Designing a nanobody against the sulfurtransferase TusA

The target is the sulfurtransferase TusA from the Terrabacteria group.

Target sequence: MNTLDARGLSCPEPVVMLRKAMASQEPAYQIVVDNPTSRENVTRYAEHQGYQVACVEHGGEYTLSITK

Starting nanobody, numbered sequentially along its chain: EVQLQASGGGFVQPGGSLRLSCAASGYTGSLYVMGWFRQAPGKEREFVSAITLRGRAITYYADSVKGRFTISRDNSKNTVYLQMNSLRAEDTATYYCAPSRSRTLTEDESYYDYWGQGTQVTVSS

Modelled complex:
């Protein structure tokens, strides 16, 4: 599973990046963001698409695991 | 109301192993993460490890324990385990488990609630 890197991107680019990757319709994705707003927006989008989200926070960076 | 019971502590020689258990009871439907923290006398409580309680298991470890400790879960028993191998004197502490309503695995104690009594781990010759 490749990890998408959305650090340094601002709204809406982290969600756009995930949406493009989800064209693959895989059961799992991983994306790294660097702010709470991106974390929340990506989480909300992924949950709307029927995925579950958990993340690991370290040093102000969030690695989101998006799974069905 | 959520209730947590940490157990499995004891006295062990350096290099030894222990397995801690954290059993949850009561209403657990809003809990997403379980964390382990430890506190030695005179020191601040520090993060040890965390695991998700739902969906695919995602784990996170403090650098000081990575490679030596393994967190796991048994959802049929509402129990999380911490397998501690290659124990050292500096691992001596009271170990606490605490759940989080957040989906975020983090070292930040403010994400975790419902702290129980803890279980004592003593690593000594």
């Amino acid at each position: 599973m490749n990890t998408l890197d959305a650090r340094g991107l601002s709204c809406p680019e982290p969600v756009v990046m995930l949406r493009k990757a989800m064209a693959s319709q895989e059961p799992a994705y991983q994306i790294v963001v660097d702010n709470p707003t991106s974390r929340e927006n990506v989480t909300r989008y992924a949950e709307h698409q029927g995925y579950q989200v958990a993340c690991v926070e370290h040093g102000g960076e969030y690695t989101l695991s998006i799974t069905k | 109301e959520v209730q947590l019971q940490a157990s499995g502590g004891g006295f062990v020689q350096p290099g030894g192993s222990l397995r801690l258990s954290c059993a949850a009871s009561g209403y657990t439907g809003s809990l997403y993460v379980m964390g382990w923290f430890r506190q030695a006398p005179g020191k601040e409580r520090e993060f040890v490890s965390a695991i998700t309680l739902r969906g695919r298991a995602i784990t996170y470890y403090a650098d000081s324990v990575k490679g030596r400790f393994t967190i796991s879960r048994d959802n049929s028993k509402n129990t999380v385990y911490l397998q501690m191998n290659s124990l050292r004197a500096e691992d001596t502490a009271t170990y606490y488990c605490a759940p989080s309503r957040s989906r975020t695995l983090t070292e930040d104690e403010s994400y975790y609630d419902y702290w129980g009594q803890g279980t004592q781990v003593t690593v000594s010759s």

All structures and outcomes here are computed rather than measured, so read every effect on binding as a prediction.

1. What happens when the binder takes Arg56His and Ile58Thr in CDR2, along with Thr104Met in CDR3? Prediction: Binding is expected to stay about the same, and the starting design remains the reference. His56 keeps the packing on target Thr67 and adds a hydrogen bond to the backbone of target Lys68, while position 58 shifts from target Ser65 to Ala54. Met104 retains threonine's contacts with target Cys55 and Glu57 and also reaches Arg39 and Tyr62. However, binder Arg103 loses its salt bridge to target Glu47, so gains and losses may cancel.

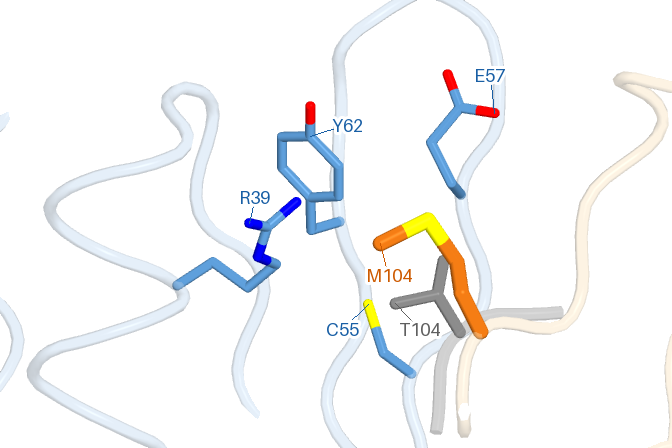
Thr104Met is shown with the old side chain in gray, the new one in orange, and target Arg39, Cys55, Glu57 and Tyr62 in blue. These views use one predicted model apiece and draw its polar contacts as dashes; the text counts only contacts that most of the models share.

2. How does the binder fare with Ile58Val, Arg103Gln and Thr104Ile? Prediction: This candidate is superior by the score and becomes the reference. The shorter Val58 rests against target Ala54 instead of Ser65. Gln103 gives up the salt bridge to target Glu47 but preserves the backbone hydrogen bond with target Cys55. Ile104 lies against target Arg39 and Cys55, where threonine met Cys55 and Glu57. Isoleucine keeps threonine's strand-friendly branching and adds nonpolar surface, which may suit this spot, though no single mutation can be credited.

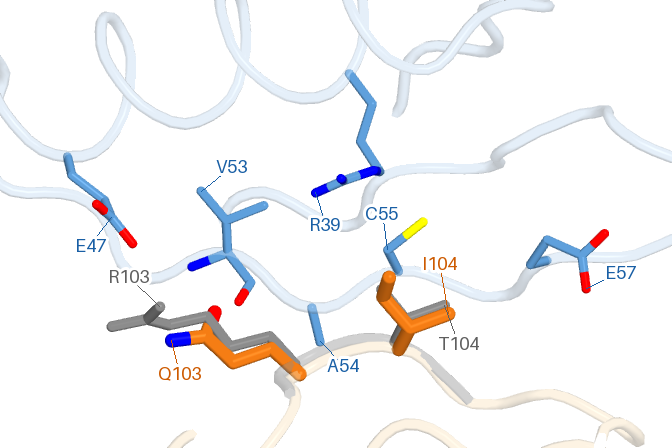
Arg103Gln and Thr104Ile appear with target Arg39, Glu47, Cys55 and Glu57.

3. What does Thr59Ile in the binder's CDR2 do on its own? Prediction: It is expected to help, and it is carried forward. Threonine and isoleucine both only graze target Val56, so the contacts do not explain the gain.

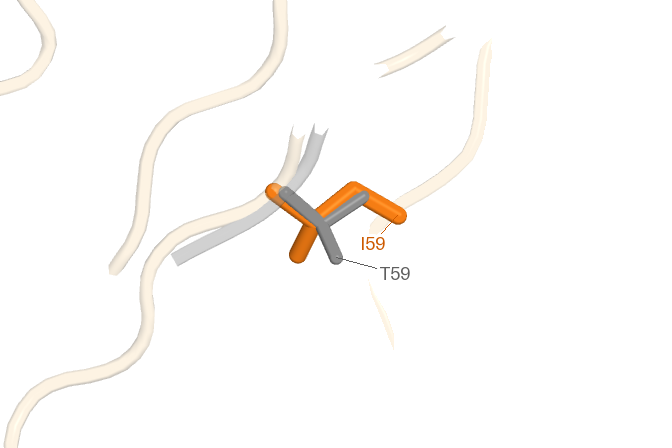
Thr59Ile is shown with no target residue near enough to draw.

4. How do Gln103Tyr, Ile104Thr and Glu107Gln act together in CDR3? Prediction: They are predicted to diminish binding greatly, and the reference stands. Tyr103 keeps the backbone bond to target Cys55 and adds packing on Val53 and Ala54, while binder Tyr60 gains packing on target His58. But Thr104 only skims target Arg39, Cys55 and Glu57, and Gln107 loses glutamate's faint touch on target His58. Losing the isoleucine's packing may outweigh the additions, although the mutations are not tested separately.

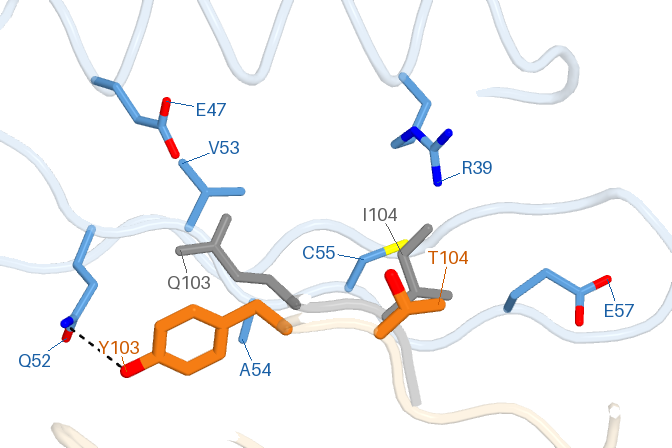
Gln103Tyr and Ile104Thr are drawn with target Arg39, Val53, Ala54, Cys55 and Glu57.

5. What follows from Tyr111Trp, an exchange of aromatic residues in CDR3? Prediction: The candidate is inferior by the score and is set aside. Neither residue makes a lasting contact with the target. An indirect effect on the shape of the loop is possible, but the contacts offer no explanation.

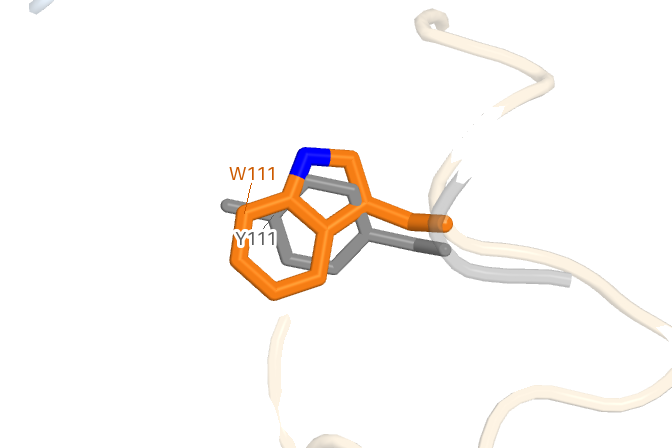
Tyr111Trp is shown with no target residue within drawing range.

6. What if Arg54Ile replaces a positive charge in CDR2 with a hydrophobic side chain? Prediction: Expected binding is essentially unchanged, so the reference keeps Arg54. The arginine has no stable partner on the target, and isoleucine merely brushes target Gln52. This position seems to contribute little with either residue.

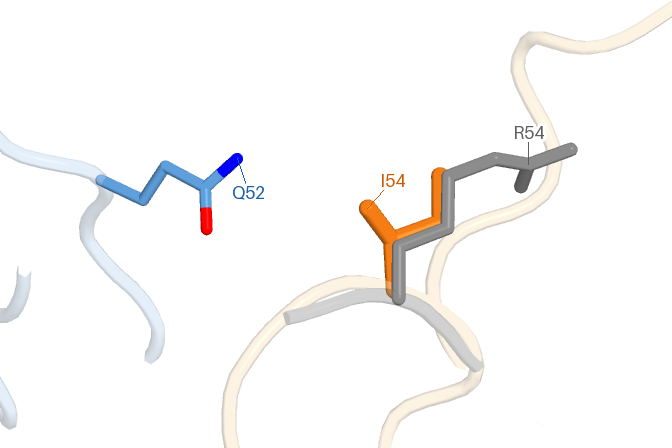
Arg54Ile appears beside target Gln52.

7. How does the binder respond to Val58Leu, Gln103Tyr and Ile104Trp? Prediction: The combination is expected to hurt badly and is not kept. In the reference, Val58 meets target Ala54, Gln103 bonds to the backbone of target Cys55, and Ile104 sits against target Arg39 and Cys55. The candidate cannot be placed reliably on the target, so its contacts are unknown. All three side chains grow, which makes crowding a plausible but unproven cause.

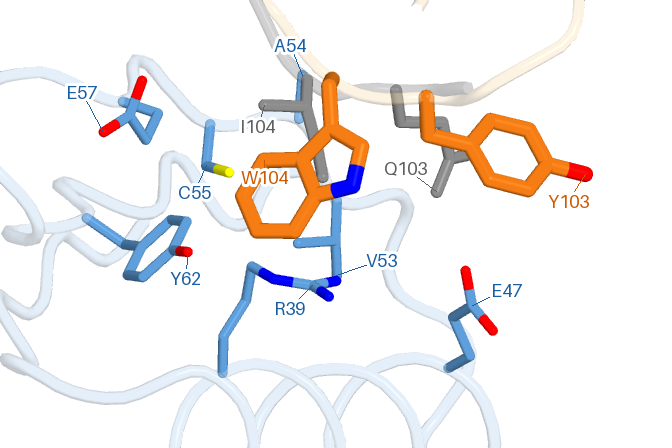
Gln103Tyr and Ile104Trp are overlaid on the reference pose, with target Arg39, Glu47, Cys55, Glu57 and Tyr62.

8. What is the effect of Leu105Phe in CDR3? Prediction: It is predicted to diminish binding sharply, and leucine stays. Binder Leu105 forms backbone hydrogen bonds with target Cys55 and Glu57, as neighboring strands do in a sheet, and its side chain leans on target Val56. With phenylalanine, no trustworthy arrangement of the complex emerges. A rigid ring may be unable to fit while the backbones remain paired.

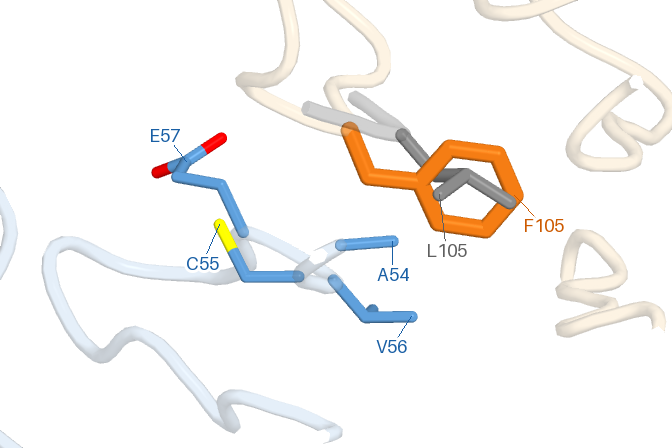
Leu105Phe is laid onto the reference pose beside target Ala54, Cys55, Val56 and Glu57.

9. One position earlier in the binder, what does Ile104Tyr do? Prediction: This candidate is far inferior by the score, leaving the reference unchanged. Isoleucine nestles against target Arg39 and Cys55, whereas the tyrosine variant has no dependable binding geometry. Because this mutation comes alone, it points directly to position 104, where a broad aromatic side chain seems a poorer match than a compact aliphatic one.

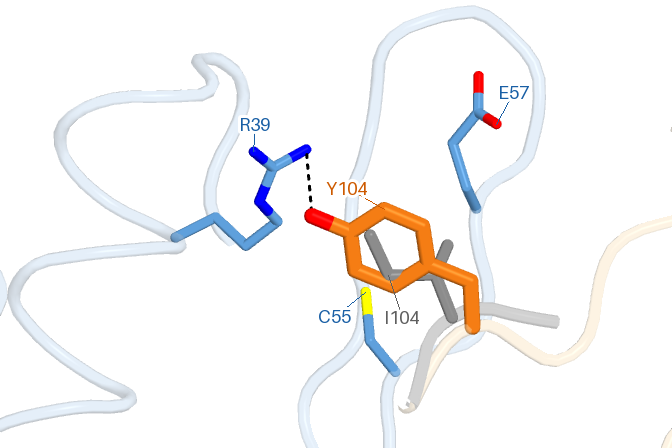
Ile104Tyr is shown with target Arg39, Cys55 and Glu57.

10. Does Leu105Ile, which exchanges one isomer for another, make a difference? Prediction: It is expected to hurt a great deal and is dropped. Like leucine, Ile105 bonds to the backbone of target Cys55 and Glu57 and contacts Val56. Nearby, however, binder Gln103 loses its backbone bond to target Cys55. Isoleucine branches closer to the main chain and may disturb the adjacent pairing, which suggests that shape matters here even when size is constant.

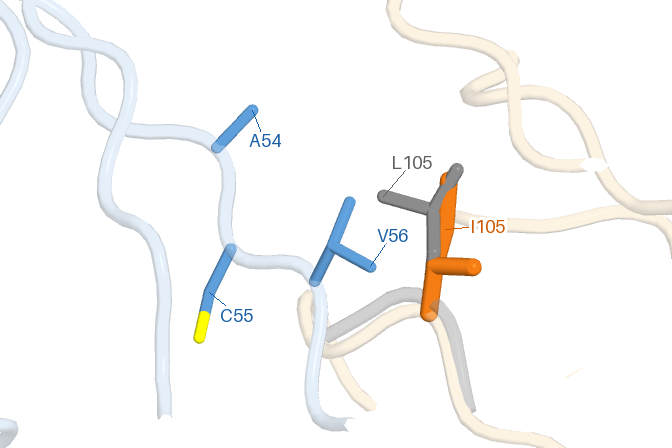
Leu105Ile appears with target Ala54, Cys55 and Val56.

11. What comes of Val58Tyr in CDR2? Prediction: The mutation is predicted to diminish binding severely, so valine is retained. Tyr58 still meets target Ala54, and it adds packing on Ser65 and a hydrogen bond to Thr67. Binder Ile104 also gains contact with target Glu57. Yet binder Arg56 loses its packing on target Thr67, and the backbone bond from binder Gln103 to target Cys55 disappears. The large ring may make its new contacts at the expense of how the whole binder sits.

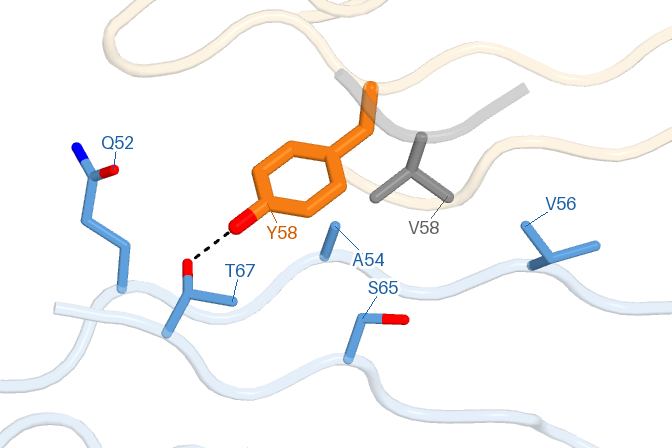
Val58Tyr is drawn among target Gln52, Ala54, Val56, Ser65 and Thr67.

12. Where do Arg56Gly, Val58Ile and Ile59Thr, all in CDR2, leave the binder? Prediction: It is inferior by the score, and the reference holds. Gly56 has no side chain to replace arginine's packing on target Thr67. Position 58 moves from target Ala54 back to Ser65, and position 59 remains in marginal contact with target Val56. Undoing the favorable Thr59Ile probably contributes, though the other mutations may share the cost.

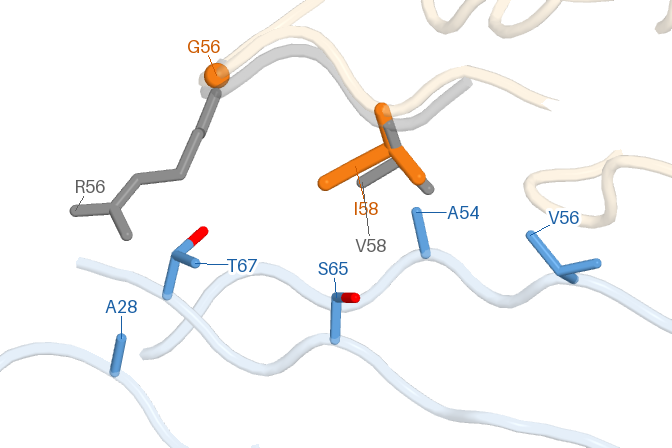
Val58Ile and Arg56Gly are shown with target Ala54, Val56, Ser65 and Thr67.

13. What results when Gly55Thr and Val58Leu in CDR2 accompany Gln103Tyr in CDR3? Prediction: Together they are expected to hurt greatly, and none is adopted. In the reference, these positions respectively graze target Gln52, press on Ala54 and bond to the Cys55 backbone. The candidate's placement is too uncertain to say what survives. Every candidate with Tyr103 has fared much worse, but always with other mutations present, so the tyrosine is only a suspect.

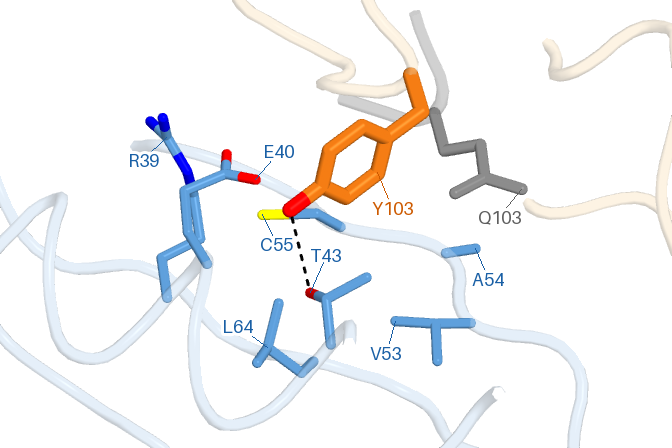
Gln103Tyr appears with target residues including Arg39, Thr43, Val53 and Cys55.

14. How does Arg56Asn alone affect the binder? Prediction: The candidate is about level by the score, and Arg56 stays in the reference. Arginine lies against target Thr67, while the shorter, neutral asparagine makes only glancing contact with target Gln52, Thr67 and Lys68. Neither the positive charge nor the close packing appears essential at this position.

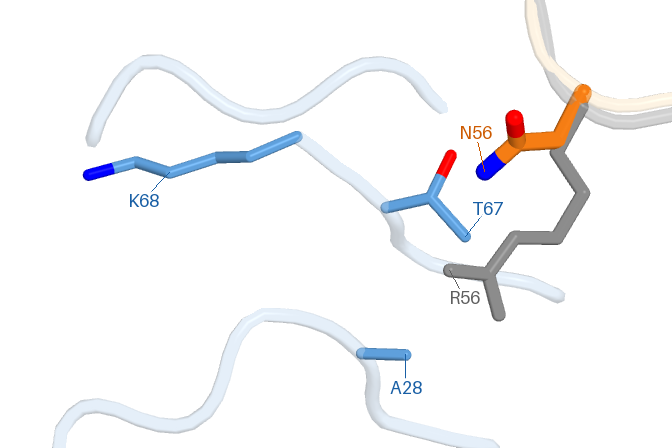
Arg56Asn is drawn near target Ala28, Thr67 and Lys68.

15. What does Leu105Trp bring to CDR3? Prediction: It is predicted to diminish binding by a wide margin, and the reference is unchanged. Leucine's backbone bonds to target Cys55 and Glu57 and its fit against Val56 give way to a complex that cannot be modeled with confidence. Taken with phenylalanine and isoleucine, this suggests that hydrophobicity is not enough and that the site prefers leucine's particular shape.

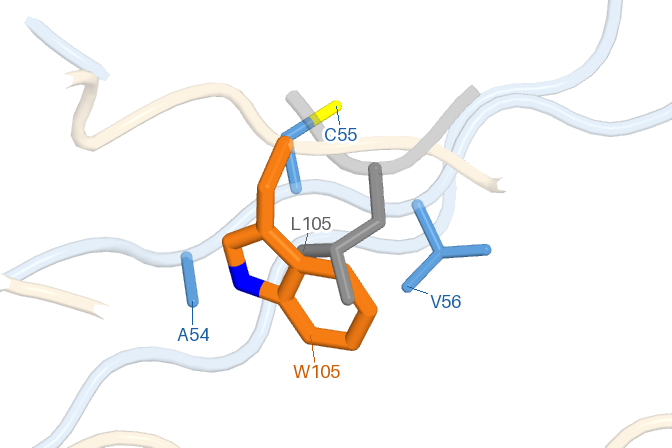
Leu105Trp is shown alongside target Ala54, Cys55 and Val56.

16. What happens when Thr52Ser removes a methyl group from CDR2? Prediction: It is predicted to boost binding, and the candidate becomes the reference. Both residues touch target Ala54 only lightly, and the gains appear elsewhere. The backbone of binder Gly55 now forms a hydrogen bond to target Gln52, and binder Leu105 adds packing on target Cys55. The smaller side chain may let the loops settle more closely against the target strand.

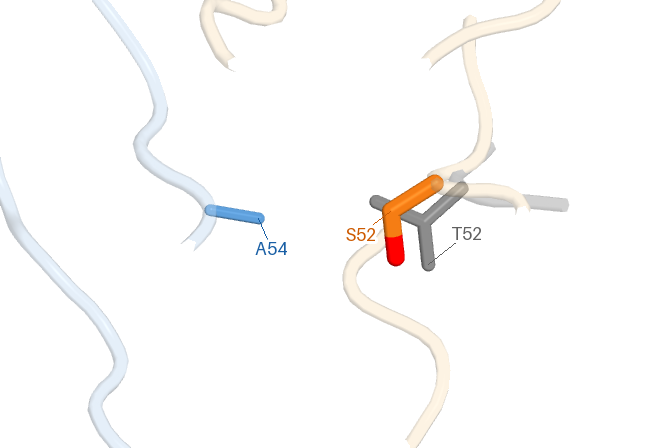
Thr52Ser appears next to target Ala54.

The best design overall is candidate 16, which carries Thr52Ser, Ile58Val, Thr59Ile, Arg103Gln and Thr104Ile. It is far superior to the starting design by the score, and its interface is modeled with confidence.

Final sequence: EVQLQASGGGFVQPGGSLRLSCAASGYTGSLYVMGWFRQAPGKEREFVSAISLRGRAVIYYADSVKGRFTISRDNSKNTVYLQMNSLRAEDTATYYCAPSRSQILTEDESYYDYWGQGTQVTVSS

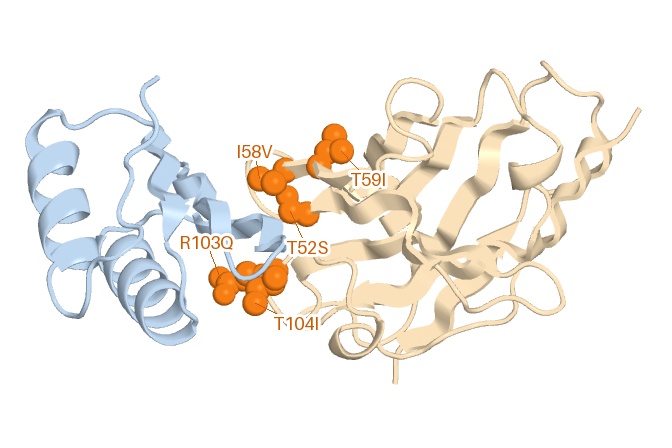
The whole final complex is shown with the target in pale blue, the binder in pale orange, and the side chains that differ from the start as orange spheres.

For this target, the predictions favor a binder whose CDR3 pairs, backbone to backbone, with the target strand from Cys55 to Glu57. Binder Leu105 is central, bonding to that backbone while packing against target Cys55 and Val56. Binder position 104 does best with a branched aliphatic residue, isoleucine, against target Arg39, Cys55 and Glu57. Polar residues flank this pair. In the final model, binder Gln103 hydrogen bonds to target Glu47 and to the backbone of Val53 and Cys55, while binder Thr106 bonds to target Glu57.

Around CDR2, the predictions favor compact residues near the same strand: Ser52 and Val58 by target Ala54, and Gly55 offering its backbone to target Gln52. Binder Ile59 is also preferred, for reasons the contacts do not reveal. Framework Tyr60, never varied, rests on target Val56 and bonds to target His58. Binder positions 54 and 56 appear to tolerate some change.

The predictions argue against aromatic residues at binder positions 58, 104 and 105, isoleucine at 105 and tryptophan at 111, and less certainly against tyrosine at 103. They favor preserving the backbone pairing with well-fitting side chains over adding bulk to gain contacts.